Nanobody design against a Lachnospiraceae acyl carrier-related protein

The target was a peptide maturation system acyl carrier-related protein from Lachnospiraceae, possibly a single domain of it.

Target sequence: MEKEAIEKWIEEYIENTIHITVDKKISLLDPRNGMLPRDLLQLYFAVESYFGIKFEERNVIDERFDYLCNMVDAIQEKLKKIRTEINTYE

Starting nanobody (numbered sequentially, not by an antibody scheme): QVQLVESGGGLVQAGGSLRLSCAASGSTFSDYNMGWYRQAPGKQRELVAVIFGEDIAHYADSVEGRSTISSDNAKNTVYLQLSSLKPEDTAVYYCNAHLIGSLFFSTEGRYWGQGTQVTVSS

Predicted complex (target, then binder):
């Protein structure tokens, strides 16, 4: 349910804001999906902004955003870390 | 600025259920990701649940499967349904609004309610 809801949000963002129809079977990095590098960067920043998370790893787009399912996993992984770090920001 | 008022806390027996409510003042409710945190005596405040928009709920492991966060944008209210309550769920529960676009670890754009006590007896 959490992963499926995140996946749907990403698909809707790509379709409604980037104006590309997502094919989950094709890599987001593959030009056949219609995504340009600037579209991927736009998606990257939109994810960080909406979920309040930060991907600090170098090459995260190439390594974690290659397929929609991997992007969903990367987001969920960051969200799980949030629950353990709350007490330092009051 | 947003103001948050929690309600629905109380005393309940183990295995029971409660529904917490948090009313937000402001027409910009959709600018925030809403959440619930709790703090037990002698412990640090911890995340219970957060909802992104109205669609994406994330839960702490300790309450996953026993809690449901939901929002009603028409009423500017976020809810936390707690079920199968355990004595270790005893805590003050705080509503939180976190401005979209800010980091969870930032104090900017983060607002807290006064808290509502939940006490679970054995």
């Amino acid at each position: 349910m959490e992963k499926e809801a995140i996946e749907k949000w990403i698909e809707e963002y790509i379709e409604n804001t980037i104006h590309i129809t997502v094919d989950k079977k094709i890599s987001l990095l593959d030009p056949r999906n219609g995504m340009l590098p600037r579209d991927l960067l736009q998606l990257y920043f939109a994810v960080e902004s909406y979920f309040g998370i930060k991907f600090e790893e170098r090459n995260v787009i190439d390594e974690r955003f290659d397929y929609l399912c991997n992007m969903v996993d990367a987001i969920q992984e960051k969200l799980k870390k949030i629950r353990t770090e709350i007490n330092t920001y009051e | 600025q947003v103001q948050l008022v929690e309600s629905g806390g109380g005393l309940v027996q183990a295995g029971g259920s409660l529904r917490l409510s948090c009313a937000a003042s402001g027409s910009t409710f959709s600018d925030y990701n809403m959440g619930w945190y709790r703090q037990a005596p002698g412990k640090q405040r911890e995340l219970v649940a957060v909802i992104f928009g109205e669609d994406i709920a994330h839960y702490a492991d300790s309450v996953e499967g026993r809690s449901t966060i939901s929002s009603d944008n028409a009423k500017n209210t976020v809810y936390l349904q707690l079920s199968s309550l355990k004595p270790e769920d005893t805590a003050v529960y705080y509503c939180n609004a976190h401005l979209i676009g800010s980091l969870f670890f930032s104090t900017e754009g983060r607002y807290w309610g006064q808290g509502t006590q939940v006490t679970v007896s054995s």

All structures and effects on binding described here were computational predictions, not measurements.

Step 1. The binder's Phe104, in CDR3, was changed to Arg. It had rested against the target's Ile82 and formed a backbone hydrogen bond with its Gly52. Predicted binding was about the same, and the swap was not kept. In a shifted pose, Arg104 still bonded to the Gly52 backbone but left Ile82, which the binder's Leu47 picked up in place of target Arg83. These exchanges may have cancelled out.

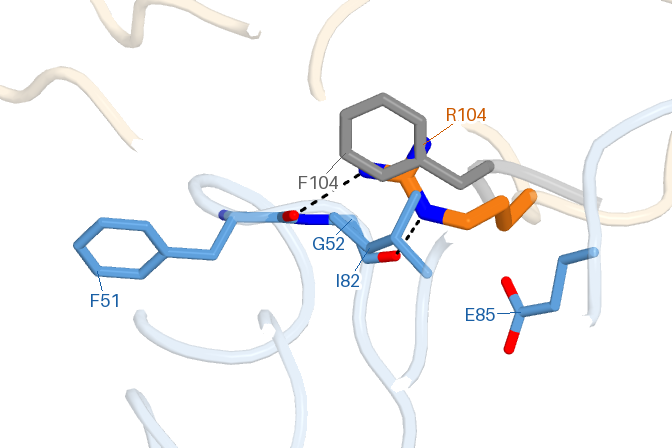
Phe104 to Arg near target Phe51, Gly52, Ile82 and Glu85, with the old side chain gray, the new one orange and target residues blue. The close-ups each come from a single predicted structure, whose polar contacts are dashed; the description keeps to bonds found in a majority of the models.

Step 2. Two CDR3 swaps came together, Gly101 to His and Ser102 to Arg. Gly101 had made a backbone hydrogen bond with the target's Ser49, while Ser102 only grazed target Gly52. The calculation strongly disfavored the pair, which was dropped. No reliable pose emerged. Large side chains may have crowded a loop that ran close to the target's backbone, but neither swap could be blamed individually.

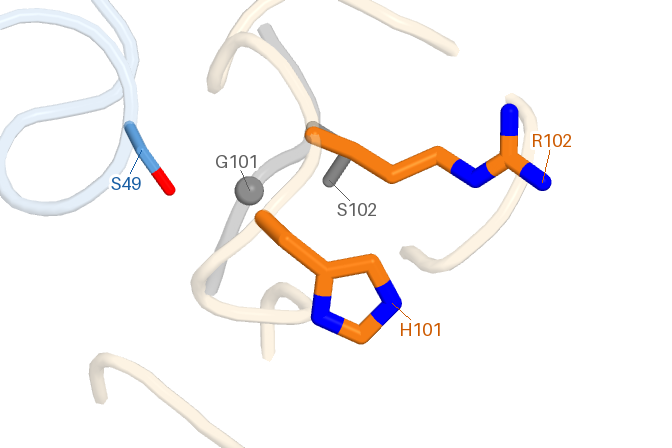
Gly101 to His and Ser102 to Arg, laid onto the earlier pose beside target Ser49.

Step 3. In CDR3, Ile100 went to His and Phe104 to Leu. Ile100 had lightly brushed the target's Ser49 and Tyr50, and Phe104 had engaged its Gly52 and Ile82. The modelled interface was essentially no better or worse, so the starting design stayed. His100 settled against Tyr50, and Leu104 preserved both the Gly52 bond and the Ile82 contact. As the pose moved, the binder's Leu47 again traded Arg83 for Ile82, and its Phe105 lost target Glu85, so gains and losses seemed to balance.

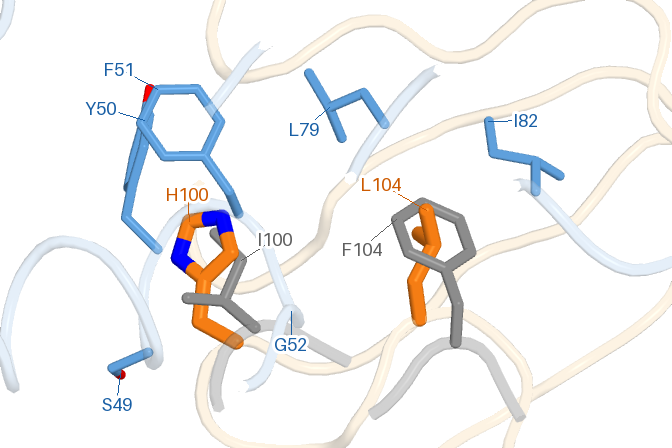
Ile100 to His and Phe104 to Leu among target Ser49, Tyr50, Phe51, Gly52 and Ile82.

Step 4. Asp55 in the binder's CDR2 and Ile100 in its CDR3 were both changed to Tyr. Each had made only glancing contact, Asp55 with the target's Ala5 and Ile100 with its Ser49 and Tyr50. This variant was predicted to bind far more weakly and was discarded. It could not be placed on the target with confidence. One or both rings may have lacked room, since a light contact need not mean there is space to fill.

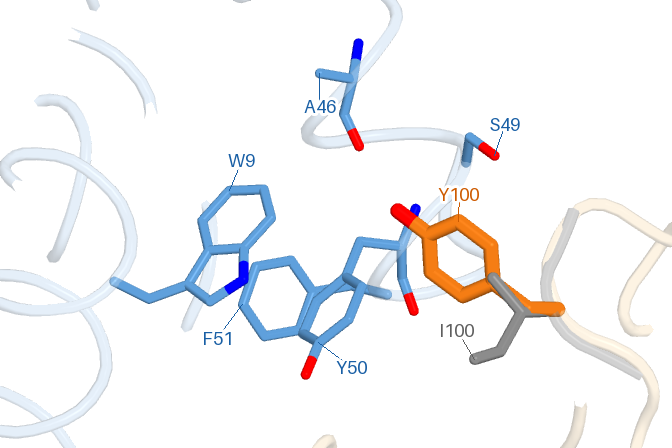
Ile100 to Tyr, laid onto the earlier pose near target Trp9, Ala46, Ser49, Tyr50 and Phe51.

Step 5. The swap was Val50 to Ile, at a CDR2 position with no consistent target contact. The calculation favored it, and it became the best design so far. Ile50 just reached the target's Ile82, while the pose shifted and the binder's Phe105 came away from target Glu85. The extra carbon may have helped fill a nonpolar gap, although so faint a contact was only a partial explanation.

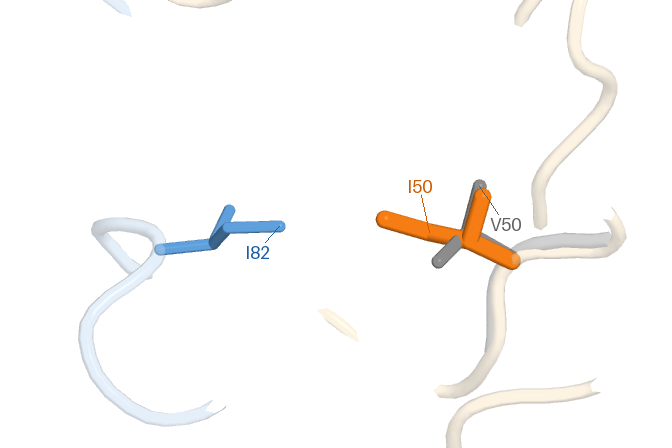
Val50 to Ile beside target Ile82.

Step 6. The binder's Phe104, then lying against the target's Gly52 and Ile82, was changed to Tyr. The modelled interface improved, and Tyr104 was carried forward with Ile50. Tyrosine kept the aromatic ring and added a hydroxyl, which can suit a partly exposed site. In this model, however, it only skimmed target Ile53, so the contacts did not explain the gain.

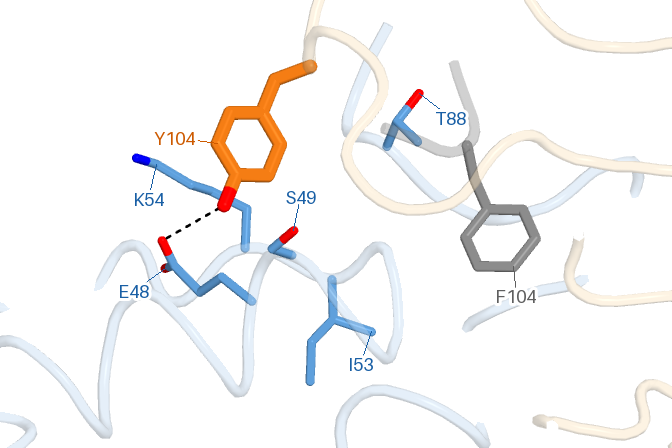
Phe104 to Tyr, with the old binder laid onto the new pose, near target Glu48, Ser49, Ile53, Lys54 and Thr88.

Step 7. Phe52 to Trp in CDR2 was combined with Tyr104 to Phe in CDR3. Phe52 had nestled among the target's Tyr50, Phe51 and Leu79, and Tyr104 had been grazing its Ile53. Predicted binding fell sharply, and neither swap was retained. There was no dependable pose to inspect. The variant differed from the step 5 design only by Trp52, which suggested that the larger indole ring did not fit this hydrophobic site.

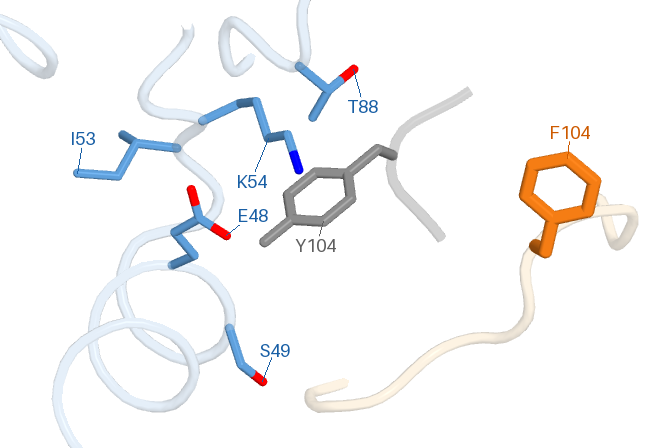
Tyr104 to Phe, laid onto the earlier pose near target Glu48, Ser49, Ile53, Lys54 and Thr88.

Step 8. Tyr104 to Phe was paired with another CDR3 swap, Arg110 to Asn. Tyr104 had lightly touched the target's Ile53, and Arg110 had hydrogen-bonded to the backbone of its Ile86. The pair was disfavored by the calculation and set aside. Phe104 returned to Gly52 and Ile82, and the binder's Phe105 gained Ile82 and Ile86, but its Leu47 lost Ile82 and Asn110 held no steady contact. Asparagine was probably too short to reach, though undoing the step 6 swap could also have accounted for the decline.

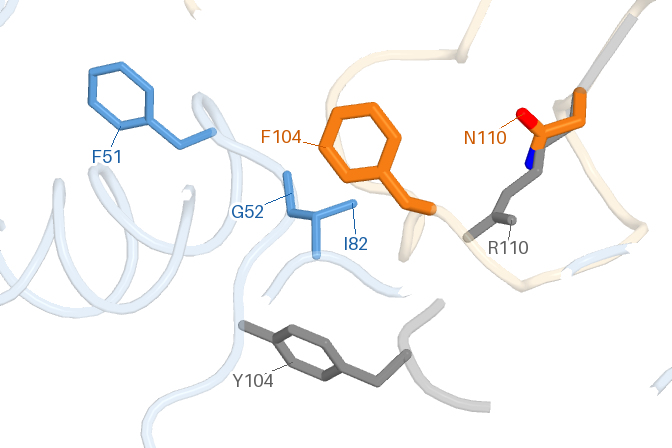
Tyr104 to Phe and Arg110 to Asn, with the old binder laid onto the new pose, and target Phe51, Gly52 and Ile82 drawn.

Step 9. In CDR3, Leu103 went to Phe and Phe105 to Gly. Neither old residue had a stable target contact in the best design so far. The variant was predicted to bind much more tightly, and both swaps joined Ile50 and Tyr104. Phe103 lay against Ile53 and Lys54 in a target loop, while Gly105 made no lasting contact. The ring plausibly covered the isoleucine and the nonpolar stem of the lysine, and glycine may have let CDR3 bend into place. Their separate contributions were not tested.

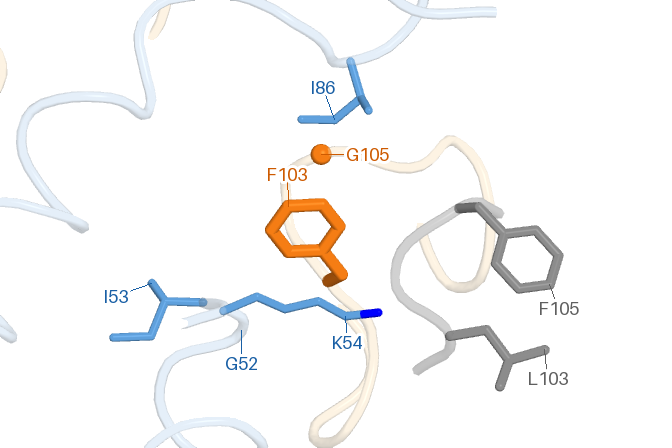
Leu103 to Phe and Phe105 to Gly, with the old binder laid onto the new pose, near target Gly52, Ile53, Lys54 and Ile86.

Step 10. The binder's Ile56, in CDR2, was shortened to Val. It had sat in a helical patch formed by the target's Ala5, Ile6, Trp9 and Phe51. The calculation found little difference, and Ile56 stayed. Val56 lost Trp9 but held the other partners. Elsewhere, the binder's Phe52 gained a backbone hydrogen bond to target Tyr50, while its Ile100 lost contact with that residue. Either branched nonpolar side chain apparently covered enough of the patch.

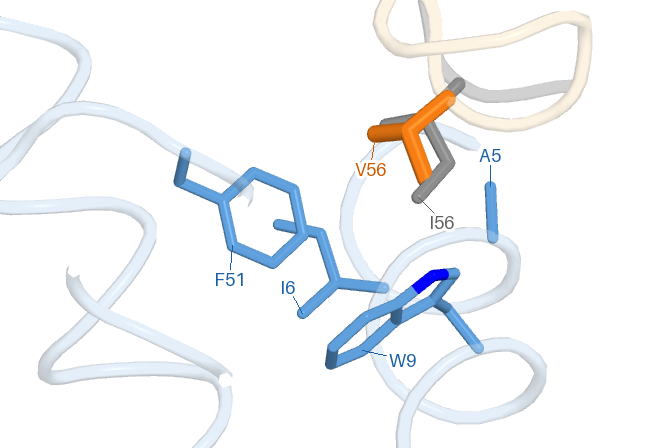
Ile56 to Val against target Ala5, Ile6, Trp9 and Phe51.

Step 11. Asp55 to Glu in CDR2 came with Arg110 to Phe in CDR3. Asp55 had brushed the target's Ala5, and Arg110 was by now resting on its Ile86. The modelled interface deteriorated, so both swaps were dropped. Glu55 still only brushed Ala5, Phe110 kept the Ile86 contact, and the binder's framework Trp112 also reached Ile86. These contacts did not account for the loss, and it could not be assigned to either swap.

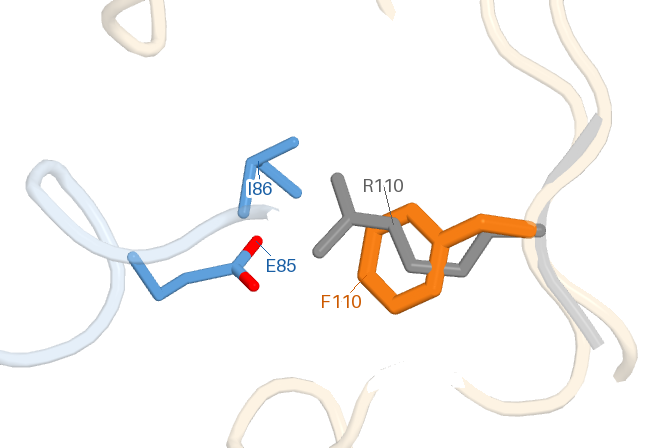
Arg110 to Phe beside target Glu85 and Ile86.

Step 12. The binder's Tyr104 was changed to Leu. In the best design so far, it lay against the target's Phe51, Gly52 and Ile82 and made a backbone hydrogen bond with Gly52. Weaker binding was predicted, and Tyr104 remained. Leu104 kept the bond and the Gly52 and Ile82 contacts but lost Phe51. The binder's Leu47 also came off Ile82 and Arg83, and its Ile50 off Ile82. The longer tyrosine probably spanned this site better and helped seat its neighbors.

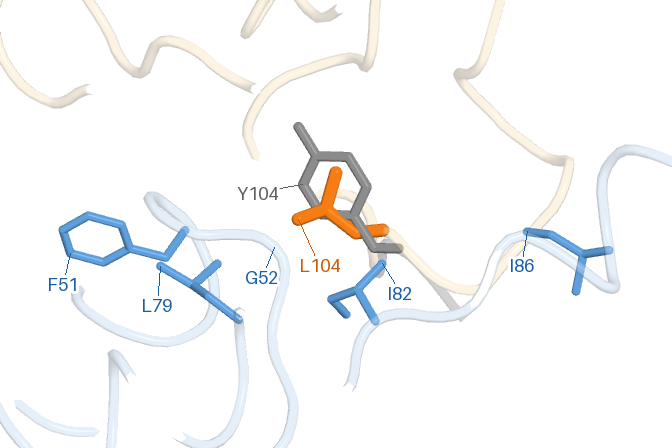
Tyr104 to Leu among target Phe51, Gly52, Leu79, Ile82 and Ile86.

Step 13. The binder's Asp55, in marginal contact with the target's Ala5, went to Ser. Predicted binding hardly moved, and the swap was not adopted. Ser55 touched Ala5 just as lightly, which suggested that the negative charge at this peripheral CDR2 position contributed little.

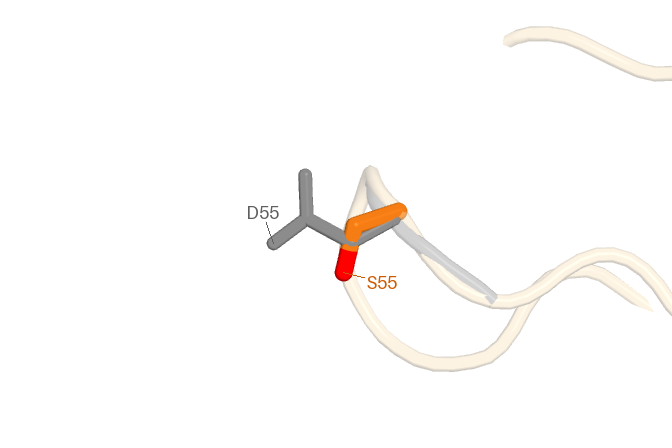
Asp55 to Ser, with no target residue close enough to be drawn.

Step 14. The binder's Arg110, which leaned on the target's Ile86, was changed to Ile. The calculation disfavored the swap, and Arg110 was retained. Ile110 found no steady partner, and a new contact between the binder's Phe103 and target Gly52 did not compensate. Lost reach was one likely cause. Since Phe110 had reached Ile86 in a variant that was also disfavored, arginine's flexibility or charge may have mattered too.

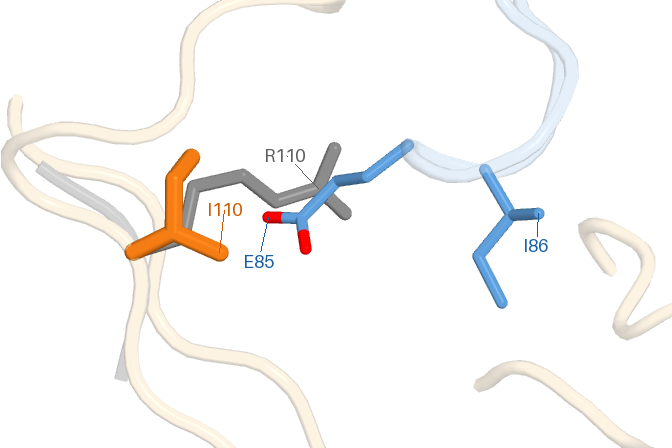
Arg110 to Ile near target Glu85 and Ile86.

Step 15. The swap was His58 to Thr, in CDR2. His58 had hydrogen-bonded to the target's Glu2 and to the backbone of its Leu79, while pressing against Glu2, Leu79 and Lys80. The modelled interface deteriorated severely, and His58 stayed. Thr58 lost both bonds and only skimmed target Leu79 and Arg83. It was presumably too short to replace a ring whose two nitrogens could link these helical parts of the target.

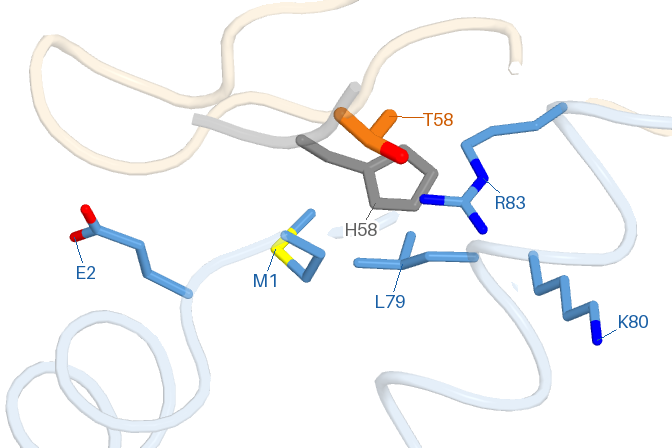
His58 to Thr near target Met1, Glu2, Leu79, Lys80 and Arg83.

Step 16. The binder's Phe52, enclosed by the target's Tyr50, Phe51 and Leu79, was changed to Tyr. The variant was predicted to bind more weakly and was not kept. Tyr52 preserved those contacts and even added a hydrogen bond to the Phe51 backbone. That bond may not have repaid the cost of burying a hydroxyl in a snug hydrophobic site. Together with the Trp result, this suggested little room for anything larger than phenylalanine.

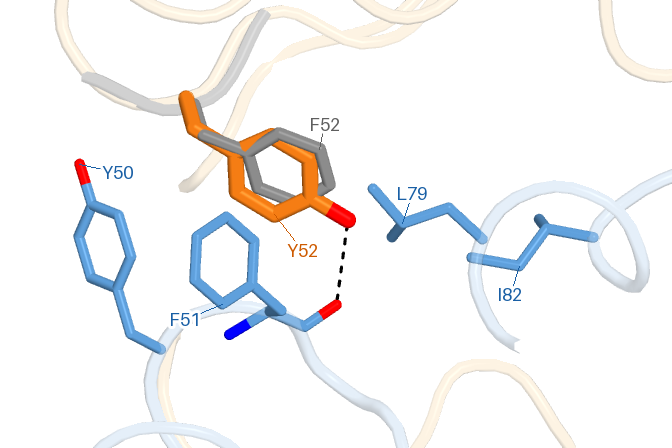
Phe52 to Tyr among target Tyr50, Phe51, Leu79 and Ile82.

The best design overall came from step 9 and carried Val50 to Ile, Leu103 to Phe, Phe104 to Tyr and Phe105 to Gly. It was predicted to bind far more tightly than the start, with a confidently modelled interface.

Final sequence: QVQLVESGGGLVQAGGSLRLSCAASGSTFSDYNMGWYRQAPGKQRELVAIIFGEDIAHYADSVEGRSTISSDNAKNTVYLQLSSLKPEDTAVYYCNAHLIGSFYGSTEGRYWGQGTQVTVSS

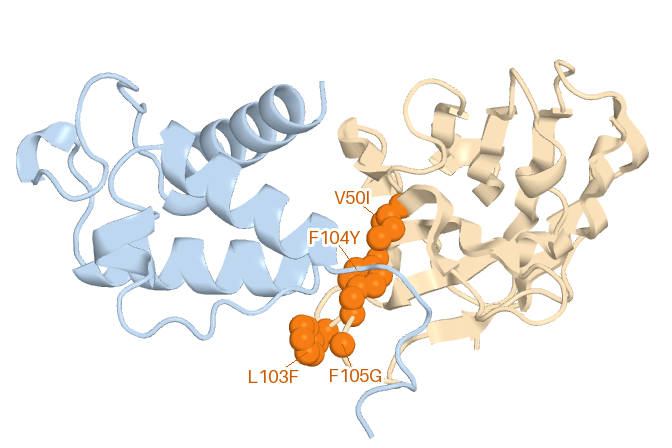
The whole final complex, with the target pale blue, the binder pale orange and side chains that differ from the start as orange spheres.

In CDR2, the predictions favored His58 bridging the target's Glu2 and Leu79, and Phe52 against its Tyr50, Phe51 and Leu79. They preferred Ile to Val at binder position 50, beside target Ile82, and accepted either at 56, on the patch around target Ala5, Ile6 and Phe51. Position 55 tolerated Asp or Ser.

In CDR3, they favored Tyr104 across the target's Phe51, Gly52 and Ile82, Phe103 on its Ile53 and Lys54 when paired with Gly105, and the long Arg110 at its Ile86. The binder's Asn33, Gly53, Gly101 and Tyr104 hydrogen-bonded along the target's Ser49 to Gly52 stretch. Framework Tyr37, Arg45, Leu47 and Trp112 held the target's Ile82 to Glu85 loop, including a salt bridge from Arg45 to Glu85, though none of these framework residues was varied.

The calculations argued against enlarging the binder's Phe52, shortening His58, or replacing Tyr104 with Leu or Arg110 with Ile. They also disfavored bulky pairs at binder positions 101 and 102 or at 55 and 100, where the individual swaps were not tested.